# An antibody Fv against an E. coli RHS repeat protein

The surface covered by the binder was a stretch of short β-strands and connecting loops on an RHS repeat domain-containing protein from Escherichia coli. It mixed aromatic and aliphatic side chains with charged groups and exposed backbone. The binder was an antibody Fv, with one heavy and one light variable domain.

Target sequence: KKEHTDGSVTQSQFDAVGRLKTQTDAAGRTTEYSPDVVTGLITRITTPDGRASAFYYNPHSDFPCATEDATGSRKTMTWSRYGQLLSFTNCSGYVTRYDRQLTSATG

Starting design: VH: EVQLVESGGGVVQPGGSLRLSCVASGFILGSSSMNWVRQAPGKGLEWVAFVRRGTNEKYYAESVRGRFTISRDDSKNTVFLQMDSLRPEDTAIYYCAKEVFLFLGFGLRSFFFHWGQGTLVTVSS VL: QSALTQPASVSGSPGQSITISCTGTTSDIGLFDQVSWYQQHPGKAPKAIIFDVSQRLSGISNRFSGSKFGNTASLTISGLQAEDEADYYCAAYSDSDLWLFGGGTKVTVL

All structures and outcomes below were computed by a structural model, and none has been checked by experiment. Residues are numbered sequentially along each chain, not by an antibody scheme. Each step was made on the best design so far, called the current lead, and compared with it.

## The CDR3 loops

Step 1, heavy L108V + light S94D, gave a far better predicted binder than the starting design. The start had no reliable placement on the target, so there were no old contacts to compare. In the new complex, heavy V108 in CDR-H3 rested against target F63 and W79, while light D94 in CDR-L3 only grazed target Y82. A compact, branched valine plausibly suited those two aromatic rings, but the edits arrived together and neither could be credited alone. Both were carried forward in the current lead.

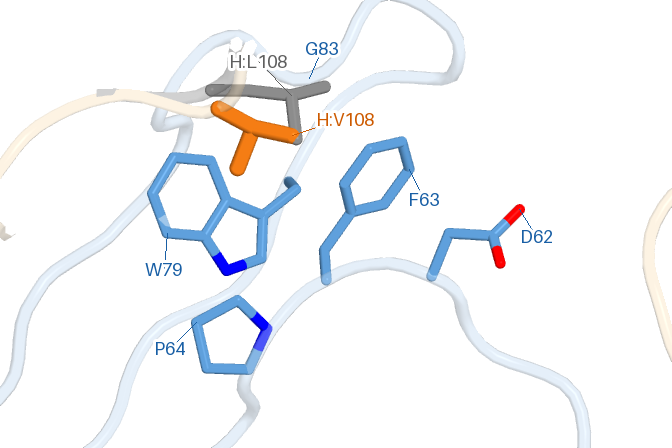
Heavy L108V near target F63, P64 and W79, with the old side chain in gray, the new one in orange and target residues in blue. Here and below, any dashes link polar atoms that lie close in one sampled model; the text follows the consensus of the predictions, so the two can differ.

In step 2, heavy F103N, the modelled interaction got much weaker. Heavy F103, in CDR-H3, had lain against target F55, P64 and W79, and with asparagine the Fv no longer docked convincingly. Aromatic rings and proline offer broad nonpolar faces, which a small polar amide probably could not cover. The lead kept its phenylalanine.

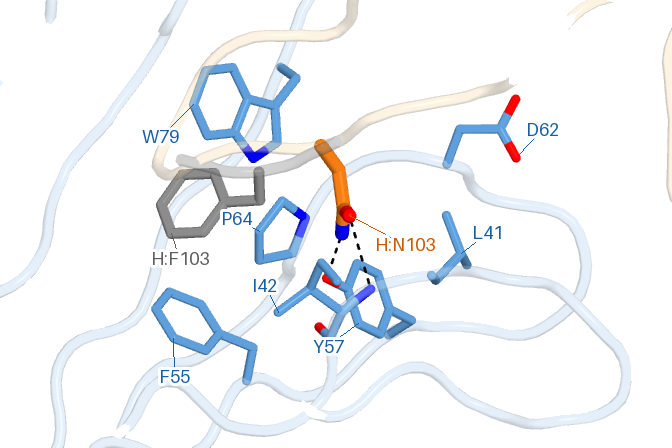
Heavy F103N with target F55, P64, W79 and their neighbours.

Step 3, light L98F, scored below the current lead. Light L98 in CDR-L3 had leaned on target Y82, whereas the phenylalanine made no consistent contact with the target. Elsewhere, heavy I28 lost its contact with target V38 and heavy R52 its packing against target D62, although heavy S31 gained a hydrogen bond to the backbone of target V38. The larger, stiffer ring may have fitted poorly beside the tyrosine and shifted the Fv a little. The edit was dropped.

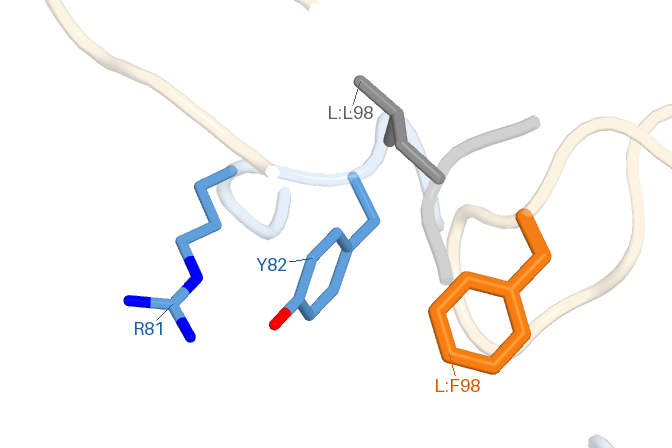
Light L98F beside target R81 and Y82.

Step 4, heavy F103S, was predicted to be strongly deleterious. The phenylalanine's contacts with target F55, P64 and W79 gave way to a complex with no dependable arrangement. Serine is smaller still than asparagine and also polar, so both results suggested that this patch needed a large nonpolar partner. The current lead stood.

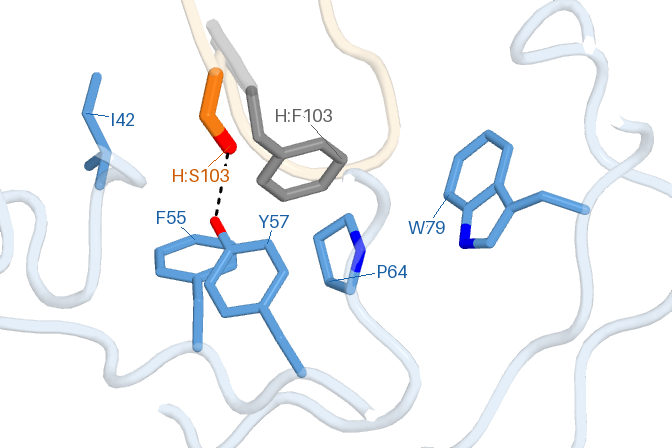
Heavy F103S among target I42, F55, Y57, P64 and W79.

## CDR-L2 and the CDR3 loops

Step 5, light S54T, was predicted to be neutral. Light S54 in CDR-L2 had no lasting contact with the target, and the threonine just brushed target T10. Heavy I28 also lost its contact with target V38. An extra methyl group at the rim of the interface apparently mattered little, and the serine stayed.

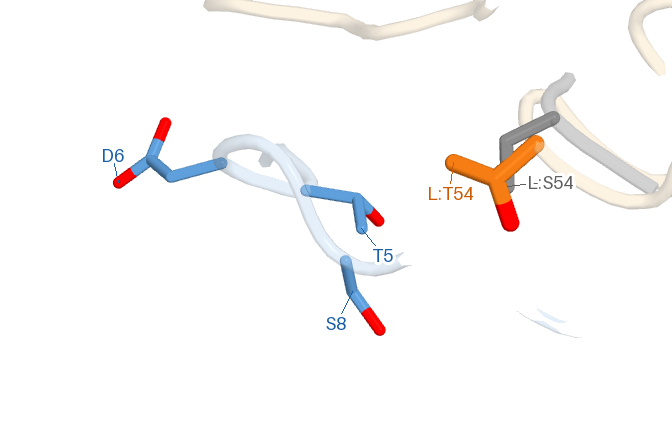
Light S54T shown with target T5, D6 and S8.

Step 6, heavy V108G + light D94S, made a much poorer predicted binder. Before it, heavy V108 had been seated on target F63 and W79 and light D94 had been in faint contact with target Y82; afterwards the model could not place the Fv with confidence. Glycine removes the side chain and loosens the backbone, which could explain the loss. However, light position 94 had also returned to serine, as in the poorly placed starting design, so the aspartate may have mattered more than its faint contact implied. The two effects could not be separated, and neither edit was kept.

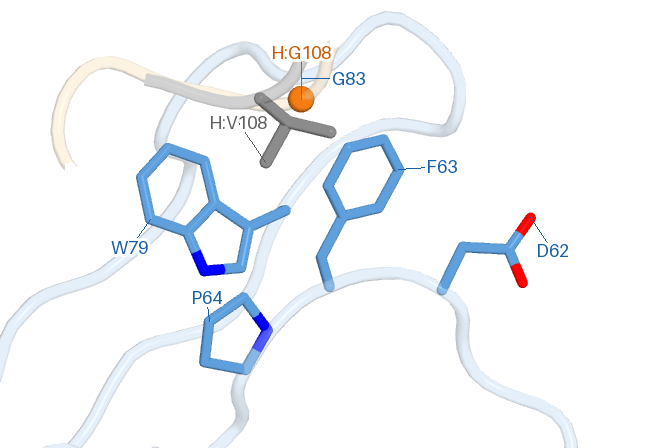
Heavy V108G next to target F63, P64, W79 and G83.

## CDR-H2 and CDR-H3

Step 7, heavy T55S, scored above the current lead. Heavy position 55 in CDR-H2 lay against target H60 both as threonine and as serine, and the only other change was that heavy L102 lost its contact with target I42. These contacts did not explain the gain. Serine keeps the hydroxyl without the branching methyl, which might have let the loop sit more easily by the histidine. This design became the current lead.

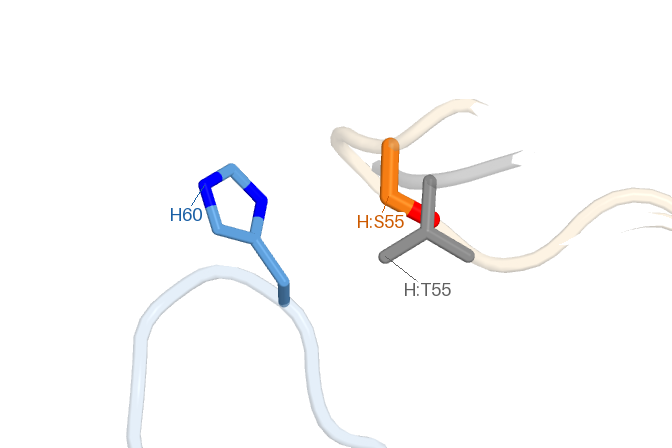
Heavy T55S beside target H60.

Step 8 tried heavy F103N on this new lead, and the edit was predicted to diminish binding sharply. The phenylalanine had still been nestled against target F55, P64 and W79, and the asparagine variant had no settled position on the target. The serine in CDR-H2 evidently did not make up for the missing ring, and the edit was discarded.

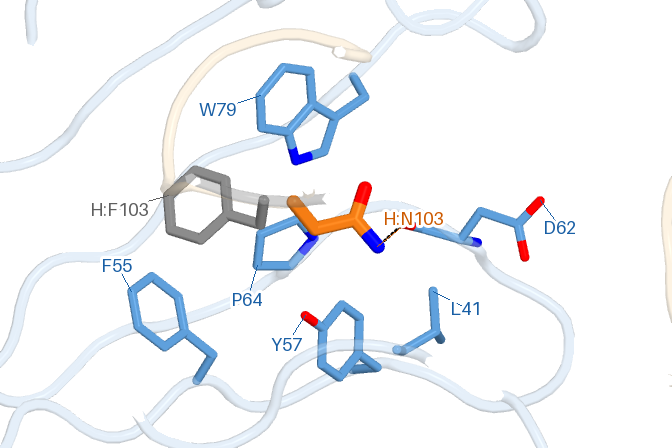
Heavy F103N with target L41, F55, Y57, D62, P64 and W79.

With step 9, heavy R53Y + heavy E57F, the modelled interaction became far weaker. Heavy R53 in CDR-H2 had formed a salt bridge with target D62, hydrogen-bonded to the backbone of target N58, P59 and S61, and lain against target L41 and D62. Heavy E57 had only skimmed target H60 and R81. With both replaced by aromatics, no trustworthy complex emerged.

Arginine's guanidinium group can donate hydrogen bonds to several backbone carbonyls while pairing with an acid, and tyrosine cannot reproduce that. Loss of the arginine was therefore the likelier cause, though neither edit was tested alone. Both original residues were retained.

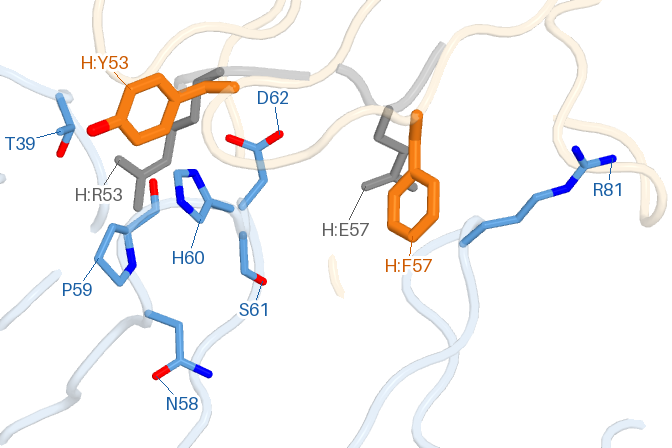
Heavy R53Y + heavy E57F, laid onto the earlier design's pose, with target N58, P59, H60, S61, D62 and R81.

## CDR-L3 and the heavy-chain loops

Step 10, light D95L, was predicted to boost binding. Light D95 in CDR-L3 had hydrogen-bonded to target Y82 through its backbone. The leucine kept that bond and added side-chain contact with the tyrosine, and heavy L102 regained its contact with target I42. Because the hydrogen bond came from the main chain, the side chain was free to change, and a nonpolar group was probably a better neighbour for the ring than a carboxylate. The edit was carried into the current lead.

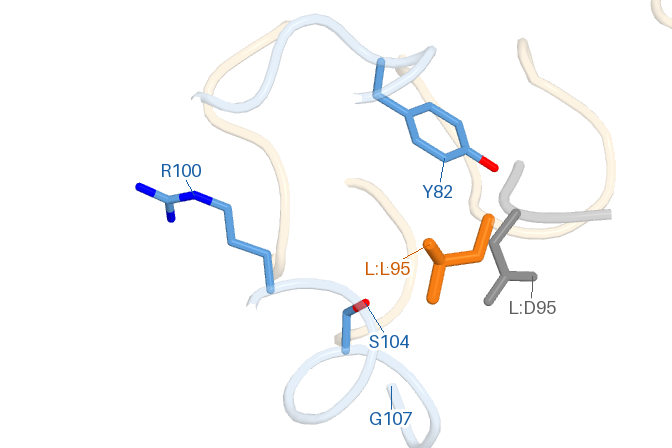
Light D95L with target Y82, R100, S104 and G107.

Step 11, heavy S55F, scored far below the current lead. By then heavy S55 made only glancing contact with target H60, yet phenylalanine there left the Fv without a credible docking position. Serine had outscored threonine, and phenylalanine fared much worse than serine, which suggested little room at this point of CDR-H2. The serine remained.

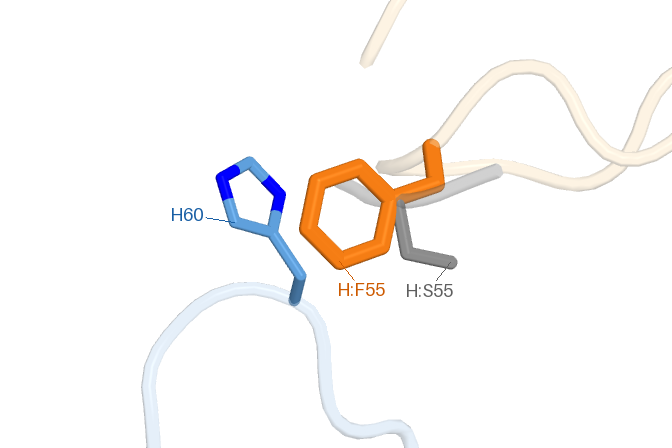
Heavy S55F next to target H60.

Step 12 applied heavy F103N to the lead carrying light L95, and it again produced a far poorer predicted binder. The ring had been covering target F55, P64 and W79, and without it the placement became uncertain. The same outcome on three successive leads argued that the dependence on this residue was robust. The lead was unchanged.

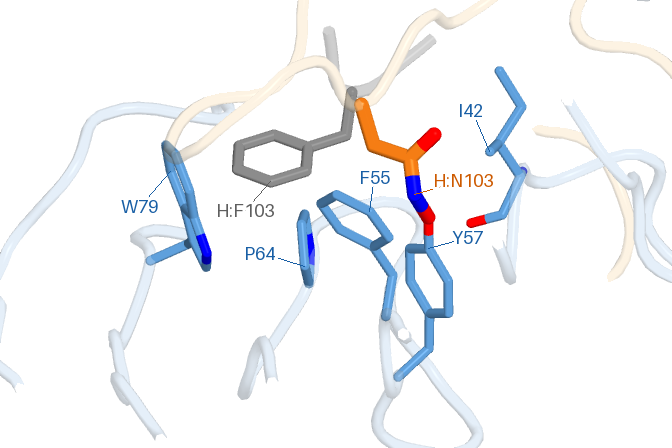
Heavy F103N facing target I42, F55, Y57, P64 and W79.

## CDR-L1 and CDR-H3

Step 13, light S27K, left predicted binding about the same. Neither the serine nor the lysine at this CDR-L1 position engaged the target consistently. The added length and positive charge presumably went into solvent, and the edit was not adopted.

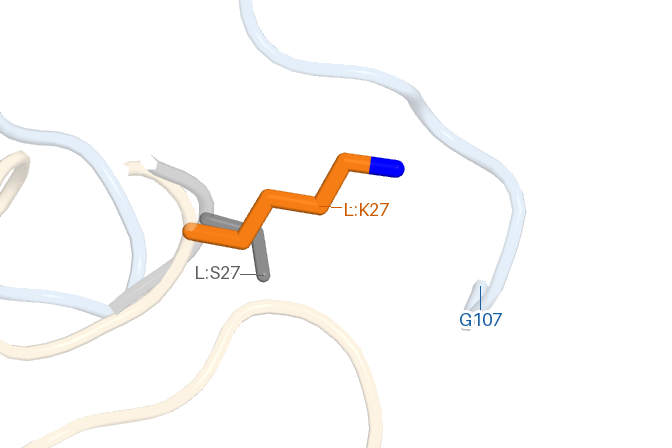
Light S27K shown with target G107.

Step 14, heavy F101P, was predicted to be highly deleterious. Heavy F101 in CDR-H3 had pressed against target D62 and F63, while the proline variant found no well-defined binding position. Proline removes the aromatic surface, lacks a backbone NH and restricts the chain's geometry. It may thus have both cost a contact and distorted the loop that presented heavy L102 and F103. The phenylalanine was kept.

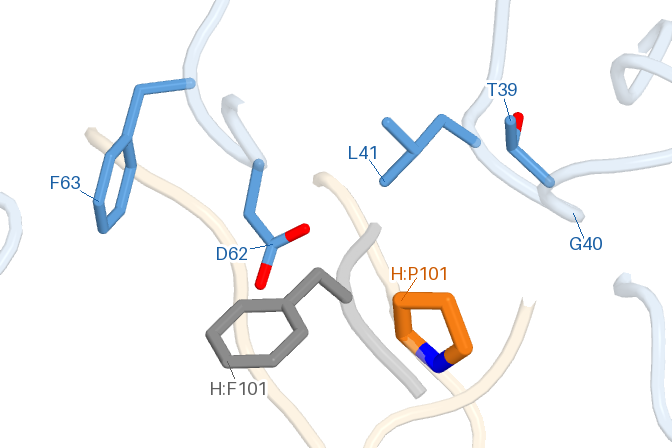
Heavy F101P near target L41, D62 and F63.

In step 15, heavy L102F, the modelled interaction weakened greatly. Heavy L102 in CDR-H3 had been tucked among target F14, L20 and I42, and with phenylalanine the complex could no longer be modelled reliably. Both side chains are hydrophobic, so shape was the likely problem: a flat, rigid ring may not have fitted where the branched leucine did. The edit was set aside.

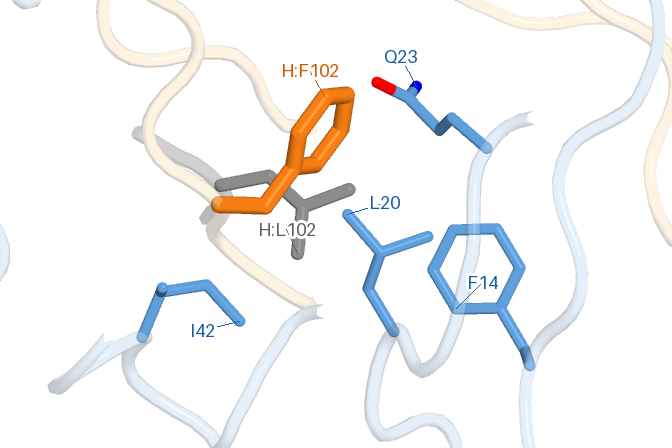
Heavy L102F among target F14, L20, Q23 and I42.

## The whole interface

The best design overall came from step 10 and carried heavy T55S + heavy L108V + light S94D + light D95L. It was a far better predicted binder than the start, although its modelled interface was only moderately confident.

Final design: VH: EVQLVESGGGVVQPGGSLRLSCVASGFILGSSSMNWVRQAPGKGLEWVAFVRRGSNEKYYAESVRGRFTISRDDSKNTVFLQMDSLRPEDTAIYYCAKEVFLFLGFGVRSFFFHWGQGTLVTVSS VL: QSALTQPASVSGSPGQSITISCTGTTSDIGLFDQVSWYQQHPGKAPKAIIFDVSQRLSGISNRFSGSKFGNTASLTISGLQAEDEADYYCAAYDLSDLWLFGGGTKVTVL

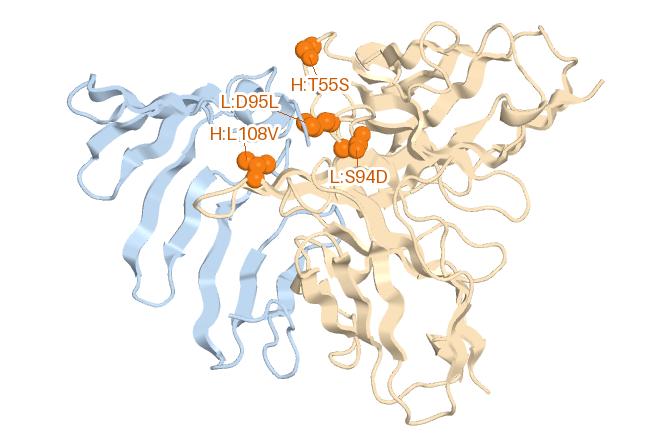
The final complex, with the target in pale blue, the binder in pale orange and side chains that differ from the start as orange spheres.

## What this target wants from a binder

The predictions favored a hydrophobic CDR-H3 with a particular shape at each position. They preferred an aromatic ring at heavy 103 against target F55, P64 and W79, leucine at heavy 102 among target F14, L20 and I42, and phenylalanine at heavy 101 on target D62 and F63. Heavy V108 on target F63 and W79 was favored together with light D94, whose backbone hydrogen-bonded to target Y82 in the final model. Their separate contributions remained unknown.

Around the polar loop from target N58 to D62, the predictions favored keeping heavy R53, with its salt bridge and hydrogen bonds to the target backbone, although it was only tested alongside heavy E57. Heavy R52 and S33 also engaged target D62, but were never edited. A small serine did best at heavy 55. On the light chain, leucines at 95 and 98 suited target Y82, while the edits at peripheral positions 27 and 54 made little difference.

The changes to avoid, by these predictions, were small polar residues at heavy 103, proline at heavy 101, and the paired edits heavy R53Y + heavy E57F and heavy V108G + light D94S. Phenylalanine was also disfavored at heavy 55, heavy 102 and light 98, so even on this ring-rich surface, fit appeared to count for more than added hydrophobic bulk.